Substitutions in a minibinder against homoarginine-6-hydroxylase

The target is homoarginine-6-hydroxylase 2-ODD-C23.2 from Arabidopsis thaliana.

Target sequence: MVIYHRKVVFTYVRAKRFYHFLNIEMVTDFKSLLPVIDISPLLAKCDDFDMAEDAGVVEVVGKLDRACRDVGFFYVIGHGISDDLINKVKEMTHQFFELPYEEKLKIKITPTAGYRGYQRIGVNFTSGKQDMHEAIDCYREFKQGKHGDIGKVLEGPNQWPGNPQEYKDLMEKYIKLCTDLSRNILRGISLALGGSPYEFEGKMLRDPFWVMRIIGYPGVNQENVIGCGAHTDYGLLTLINQDDDKTALQVKNVDGDWIPAIPIPGSFICNIGDMLTILSNGVYQSTLHKVINNSPKYRVCVAFFYETNFEAEVEPLDIFKEKHPRKETSQVAKRVVYGQHLINKVLTTFANLVENS

Starting binder sequence: SEELIKQAEWLLLEVKYLIFLARMLMEQGDLEEARRLLQEATELINKAQEIVDRALKLNPDSEEAKRLLEEVKKLIDRLEQLLEEIKN

A model of the two together, with the target as the first chain:
Amino acid sequence: MVIYHRKVVFTYVRAKRFYHFLNIEMVTDFKSLLPVIDISPLLAKCDDFDMAEDAGVVEVVGKLDRACRDVGFFYVIGHGISDDLINKVKEMTHQFFELPYEEKLKIKITPTAGYRGYQRIGVNFTSGKQDMHEAIDCYREFKQGKHGDIGKVLEGPNQWPGNPQEYKDLMEKYIKLCTDLSRNILRGISLALGGSPYEFEGKMLRDPFWVMRIIGYPGVNQENVIGCGAHTDYGLLTLINQDDDKTALQVKNVDGDWIPAIPIPGSFICNIGDMLTILSNGVYQSTLHKVINNSPKYRVCVAFFYETNFEAEVEPLDIFKEKHPRKETSQVAKRVVYGQHLINKVLTTFANLVENS
Amino acid sequence: SEELIKQAEWLLLEVKYLIFLARMLMEQGDLEEARRLLQEATELINKAQEIVDRALKLNPDSEEAKRLLEEVKKLIDRLEQLLEEIKN
Repeated sequence: MVIYHRKVVFTYVRAKRFYHFLNIEMVTDFKSLLPVIDISPLLAKCDDFDMAEDAGVVEVVGKLDRACRDVGFFYVIGHGISDDLINKVKEMTHQFFELPYEEKLKIKITPTAGYRGYQRIGVNFTSGKQDMHEAIDCYREFKQGKHGDIGKVLEGPNQWPGNPQEYKDLMEKYIKLCTDLSRNILRGISLALGGSPYEFEGKMLRDPFWVMRIIGYPGVNQENVIGCGAHTDYGLLTLINQDDDKTALQVKNVDGDWIPAIPIPGSFICNIGDMLTILSNGVYQSTLHKVINNSPKYRVCVAFFYETNFEAEVEPLDIFKEKHPRKETSQVAKRVVYGQHLINKVLTTFANLVENS
Repeated sequence: SEELIKQAEWLLLEVKYLIFLARMLMEQGDLEEARRLLQEATELINKAQEIVDRALKLNPDSEEAKRLLEEVKKLIDRLEQLLEEIKN
């Protein structure tokens, strides 16, 4: 199964780059595949004040618009983050998860650690069934007192593994690059929605909070083991860096079908979240996805969540209400306060984790 | 120093946004509102330049501050060009 899927993906990617004219037959098969978007033209111009007029940017923007209107998931290539860094992130994560359980517990998640740290296998449940994964939860660090009483819960440093020794420095470099990449993709998405490049960099959005989940899925000898139950992501944009030797992520398309997100080496999988749905006035919808494990091999997934500012009160942006008006007076969703929601979710998740220990 | 660089980056972002809006208004023929936005952008870019200059005094070797200074110069030139275009 895994070998067959990897061969199909490799053939498709090479055919797309080498035999562009053959896209006609491959387009008829794309219903069950996610779009692959080369964003290098966007990145080349994303800091220029006239980027919106560049022909390469216009082409990428069109592809982003189609992907976000259709499935809300796509592969990103031409992103400028080296294969060595992407692979080393996964390699060091494998090394950490291979440690004895007692070593991993040295950085376990606790309230005094700001709800940052390691979670063992079997403590997360979705719909009454165990999510078969282990994880490290990391959040953007901030100065004591910056986010008032609400943010106090999440204060403190991340608990990075000391083994491998370089893990912290590697991941902090990776987070910076993912933050910059996400911002630049969002400039393309902003243009796709008909705004300026900077609509997602307004006062309440330009100092983004971020979340990182570093996830290990143990190998299974059973079919259809739930690694992570169906959900949407809460923030603006997610970048997924996963092992390339198996397919476990499934995405619900606009027809209601679950389609596989087959790994493409060197790419990120990118998807939109709930805050982007709100900000876009519903033009782009966040997408249900789940992880179903069928492989005897251990699998790593490093998910980076690009969010709003912690204090953001999120509502549809005026320009997108004007450009994409909703039909009739549907009830306007109440203003969402991101930080309050995040803290509520963190506390609820931890209470459930303790209860199911 | 790092906080000054972030403050300058945010001001430059707002300047770029104001330029985008002003160009839209100029295309629509609303030259009075476009000029008002460009004047606001000029005030912000002057503030950004002061902040970048302070960052360079604290750390003259900052590559980020040097990069921001070059961006400030480009945006000043662009603002002058757009204000002149409004005058015809």

Every structure and effect described here comes from a computer model of the complex, not from measurement.

When E9->D and L21->E are introduced into helix 1 of the starting binder, predicted binding is weakened. Neither position touches the target steadily before or after, so the contacts do not explain the loss. The starting design remains the current lead.

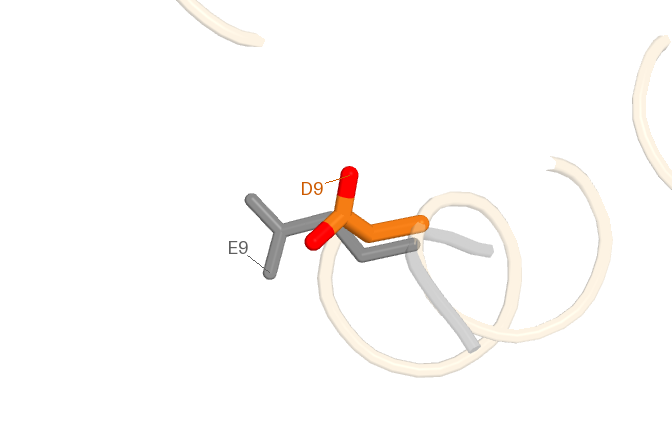
Binder substitution E9->D, with the old side chain gray and the new one orange; target residues, blue in close-ups, are too distant to appear. These views use one predicted model apiece and draw its polar contacts as dashes; the description keeps to bonds found in a majority of the models.

The second trial pairs Y17->F with L21->E, a losing combination for predicted binding. On helix 1, binder Y17 rests against target S196, whereas phenylalanine, lacking the hydroxyl, lies against target Y198, E199 and G202. Binder position 21 stays out of contact. Touching more residues need not mean a better fit, and the pair is dropped.

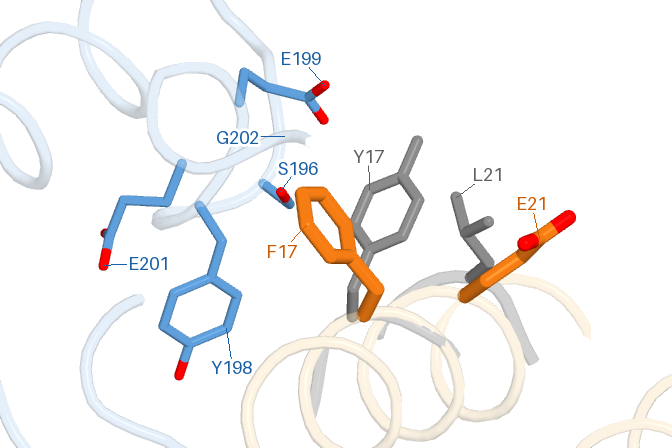
Y17->F and L21->E, with target S196, Y198, E199, E201 and G202.

With L21->E and Q81->R on the binder, computed affinity falls below that of the current lead. Position 81 is on helix 3, and neither site engages the target in either form, leaving the cause unclear.

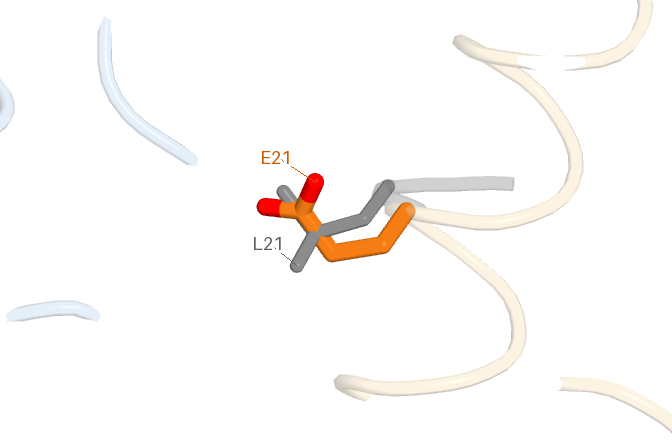
L21->E, with no target residue near enough to draw.

The predicted effect of I19->F with L21->E on affinity is slightly beneficial. Neither helix 1 position makes a lasting contact before or after, but binder R78, on helix 3, gains a salt bridge to target D50, so the benefit may be indirect. Both substitutions enter the current lead.

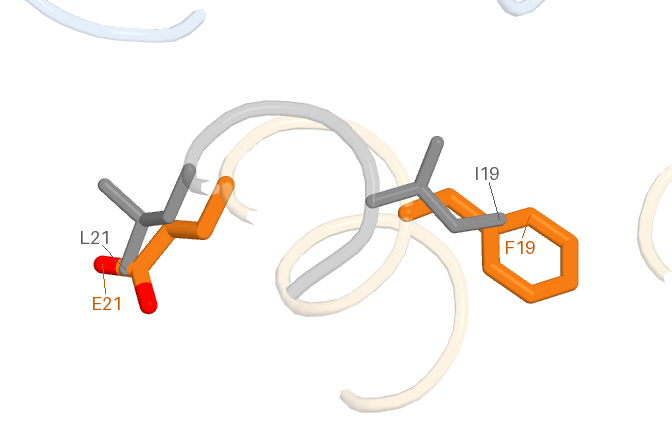
I19->F and L21->E, with no target residue in range.

If the binder next acquires K16->R and the reversion F19->I, the complex is expected to be more stable. On helix 1, K16 touches only target Y198. Arginine keeps that contact, reaches target F49 and hydrogen bonds to the backbone of target D47, plausibly through its broad guanidinium group. Binder K74 also meets target F49, while position 19 stays out of contact. The two substitutions share the credit and are carried forward.

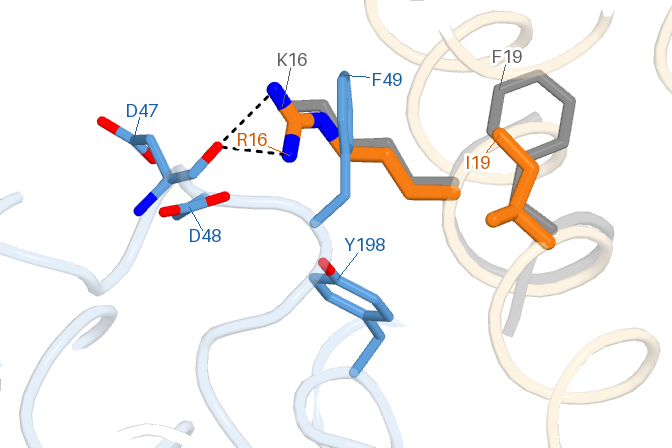
K16->R and F19->I, with target D47, D48, F49 and Y198.

The variant with R16->K and I19->L is predicted to be less able to bind. Binder L19 now reaches target F49, but lysine gives up target D47 and F49, keeping only Y198. Binder L13 also leaves target Y198 and E201, and binder K74 leaves F49. The one new contact apparently cannot cover these losses.

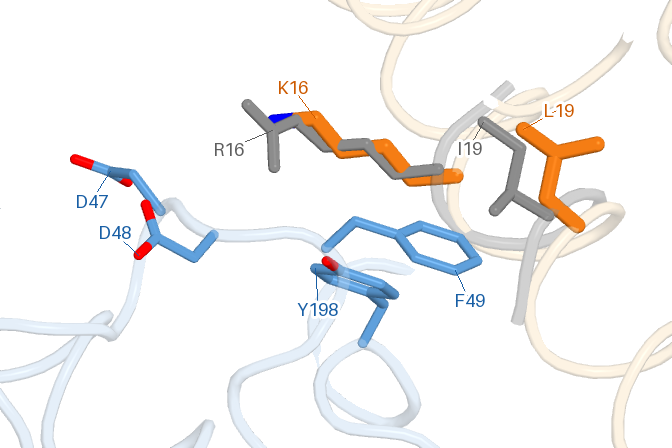
R16->K and I19->L, with target D47, D48, F49 and Y198.

When R16->K is introduced with R67->E, modelled binding is greatly weakened. Lysine again retains only target Y198, and position 67, on helix 3, has no stable contact with either charge. Further along that helix, binder K74 loses target F49 and binder R78 loses its bridge to target D50, which may deepen the fall.

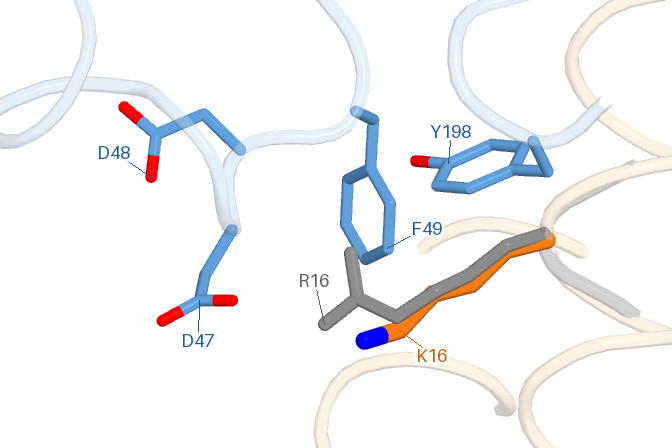
R16->K, with target D47, D48, F49 and Y198.

Combining R16->K with L75->F counts as a loss for predicted binding. Here lysine forms a salt bridge with target D47, but lacks the backbone hydrogen bond and sits near the positive target R187. On helix 3, F75 touches target F49 as leucine did, yet binder K74 loses F49, R78 loses target D50, and binder E71 approaches the like-charged D47. The larger ring may hold this helix poorly against the target. The current lead stands.

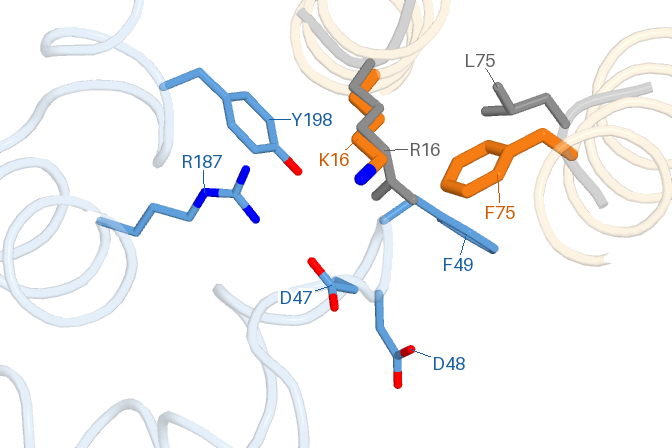
R16->K and L75->F, with target D47, D48, F49, R187 and Y198.

With E14->D and L75->A on the binder, computed affinity rises far above that of the current lead. On helix 1, E14 has no regular partner, whereas the shorter aspartate forms a salt bridge with target R206. Alanine still touches target F49, binder I19 now joins it as K74 withdraws, and binder L13 gains target R206. A smaller residue at 75 may let F49 settle between the helices, though the trial cannot separate this from the new bridge. Both substitutions are kept.

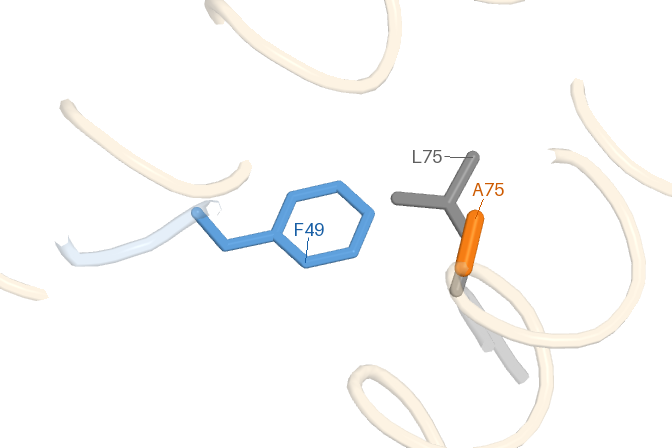
L75->A, with target F49.

From E9->D with L13->V, essentially no effect on affinity is expected. Binder L13, on helix 1, lies against target Y198, E201 and R206, while the smaller valine only grazes these and R187. Binder D9 brushes target R183, and binder K6 gains a bridge to target D207 while nearing the positive R140 and K146. Gains and losses may cancel, and the current lead is unchanged.

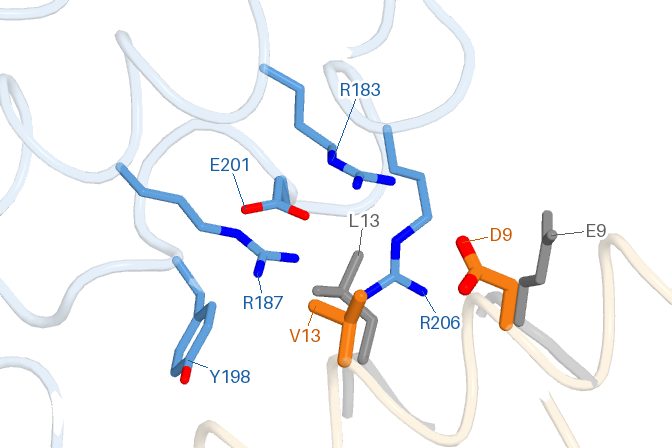
L13->V and E9->D, with target R183, R187, Y198, E201 and R206.

If the binder acquires L13->I and R16->K, the modelled complex is about as stable as before. Isoleucine keeps only target E201. Lysine loses target D47 but this time holds both F49 and Y198, which may be why arginine seems dispensable in this background. Neither substitution is adopted.

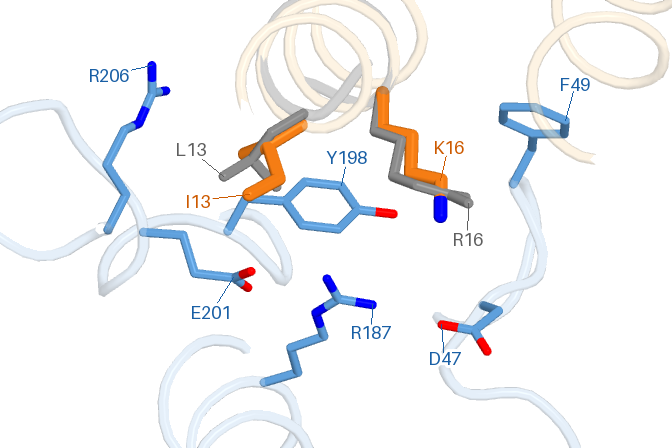
R16->K and L13->I, with target D47, F49, R187, Y198, E201 and R206.

The variant with W10->Y and A75->I is predicted to bind less well. On helix 1, W10 spreads over target R206 and D207. The smaller tyrosine still touches and hydrogen bonds to R206, but misses D207. Isoleucine keeps target F49, while binder L13 and Y17 lose target Y198 and binder R23 loses its bridge to target D50. Either less aromatic surface at 10 or more bulk at 75 could be responsible.

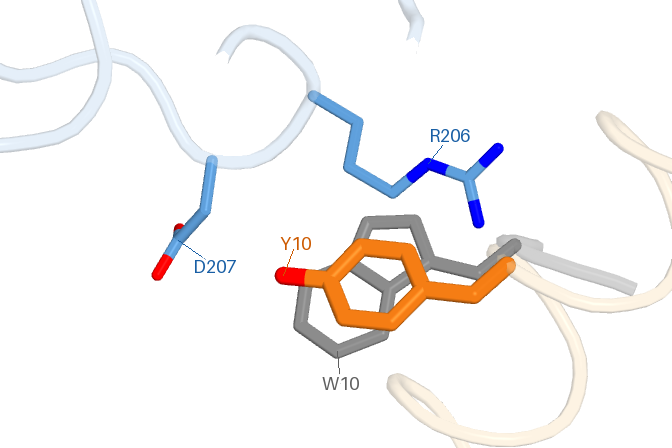
W10->Y, with target R206 and D207.

When R16->K, E21->Y and E27->R are introduced together, predicted binding improves slightly. On helix 1, E21 and E27 sit near the like charges of target E199 and E53, respectively. Tyrosine instead hydrogen bonds to E199 and to the backbone of target S196, against which it rests, and R27 forms a salt bridge with E53. Relief of repulsion may outweigh the loss of target D47 at binder position 16. All three join the current lead.

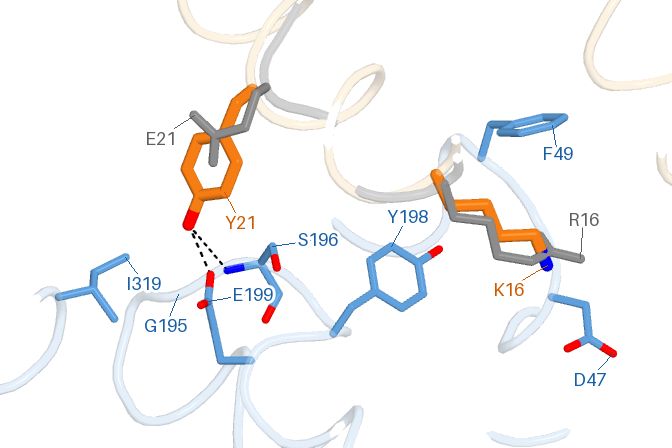
R16->K and E21->Y, with target D47, F49, S196, Y198 and E199 among the residues drawn.

Y21->T with A75->V rates as a setback for predicted binding. Threonine keeps none of the tyrosine's contacts with target S196 and E199, probably because it is too short. Valine still meets target F49, but binder K16, Y17 and F20 lose target F49, Y198 and G195, respectively. Either substitution may contribute, and both are discarded.

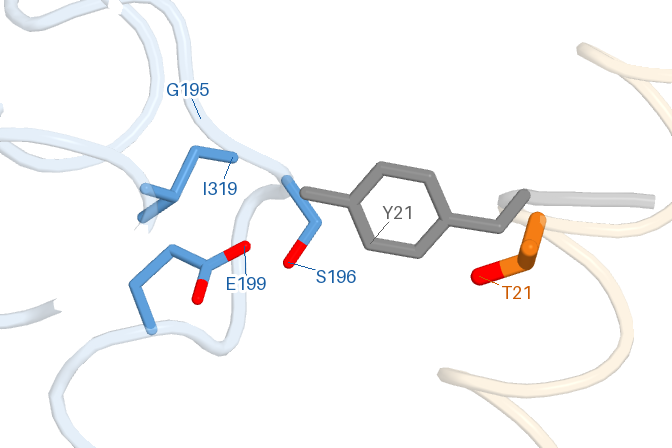
Y21->T, with target G195, S196, E199 and I319.

With E9->D, K16->R and R27->E on the binder, computed affinity roughly matches the current lead, which is retained. Position 9 stays out of contact, R16 regains target D47, and E27 trades the bridge with target E53 for a like-charge encounter. These changes may offset each other, or each may matter little.

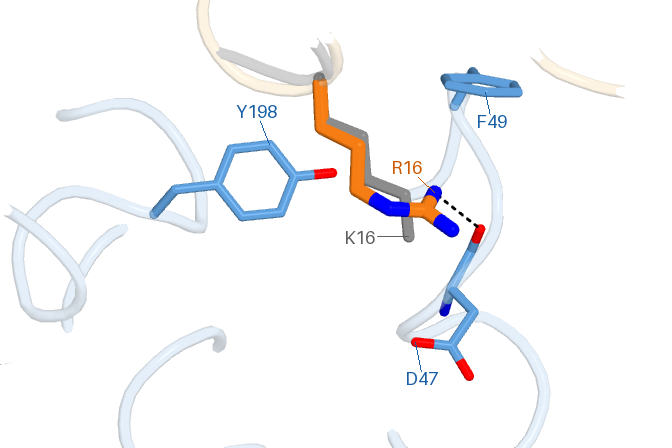
K16->R, with target D47, F49 and Y198.

The predicted effect of D14->E, Y21->E and A75->L on affinity is strongly detrimental. Binder position 14 loses its bridge to target R206, and position 21 loses target S196 and E199. Leucine still touches target F49, but binder K16 and R23 lose their contacts with that residue, consistent with crowding. The trial cannot apportion the damage.

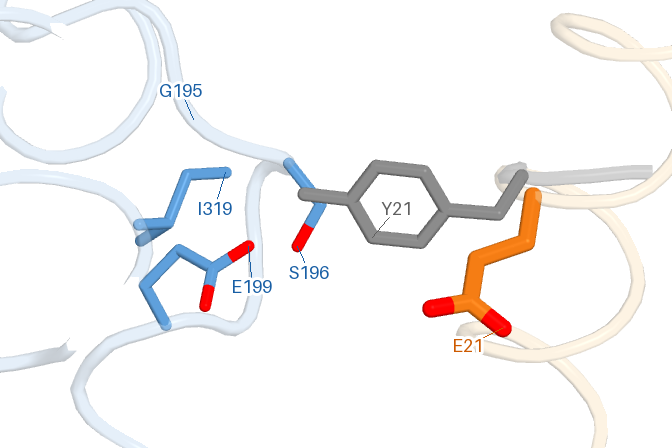
Y21->E, with target G195, S196, E199 and I319.

The best design is that of the thirteenth trial. It differs from the start by E14->D, L21->Y, E27->R and L75->A, and is predicted to bind far better, with a confidently modelled interface.

Final binder sequence: SEELIKQAEWLLLDVKYLIFYARMLMRQGDLEEARRLLQEATELINKAQEIVDRALKLNPDSEEAKRLLEEVKKAIDRLEQLLEEIKN

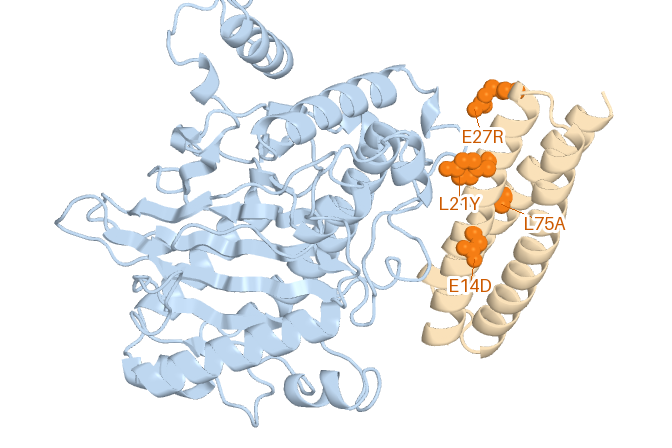
The final complex, with the target pale blue, the binder pale orange and side chains that differ from the start as orange spheres.

The predictions favor a binder whose helix 1 lays aromatic and aliphatic side chains along target residues 195 to 207. Binder W10 covers target R206 and D207, binder L13 and Y17 meet target Y198, and binder F20 lies over target G195 to P197. Position 13 appears to tolerate valine or isoleucine. The favored polar partners are aspartate at 14 for target R206 and tyrosine at 21 for target S196 and E199.

Around target F49, the predictions favor a small alanine at binder position 75, accompanied by I19 and either lysine or arginine at 16. Binder R23 and R78 pair with target D50, and R23 and R27 with target E53, although R27 appears optional. The choices to avoid are greater bulk at 75, a smaller ring at 10, glutamate at 14, and a short or acidic side chain in place of Y21. Because every trial combines substitutions, each of these preferences is an inference.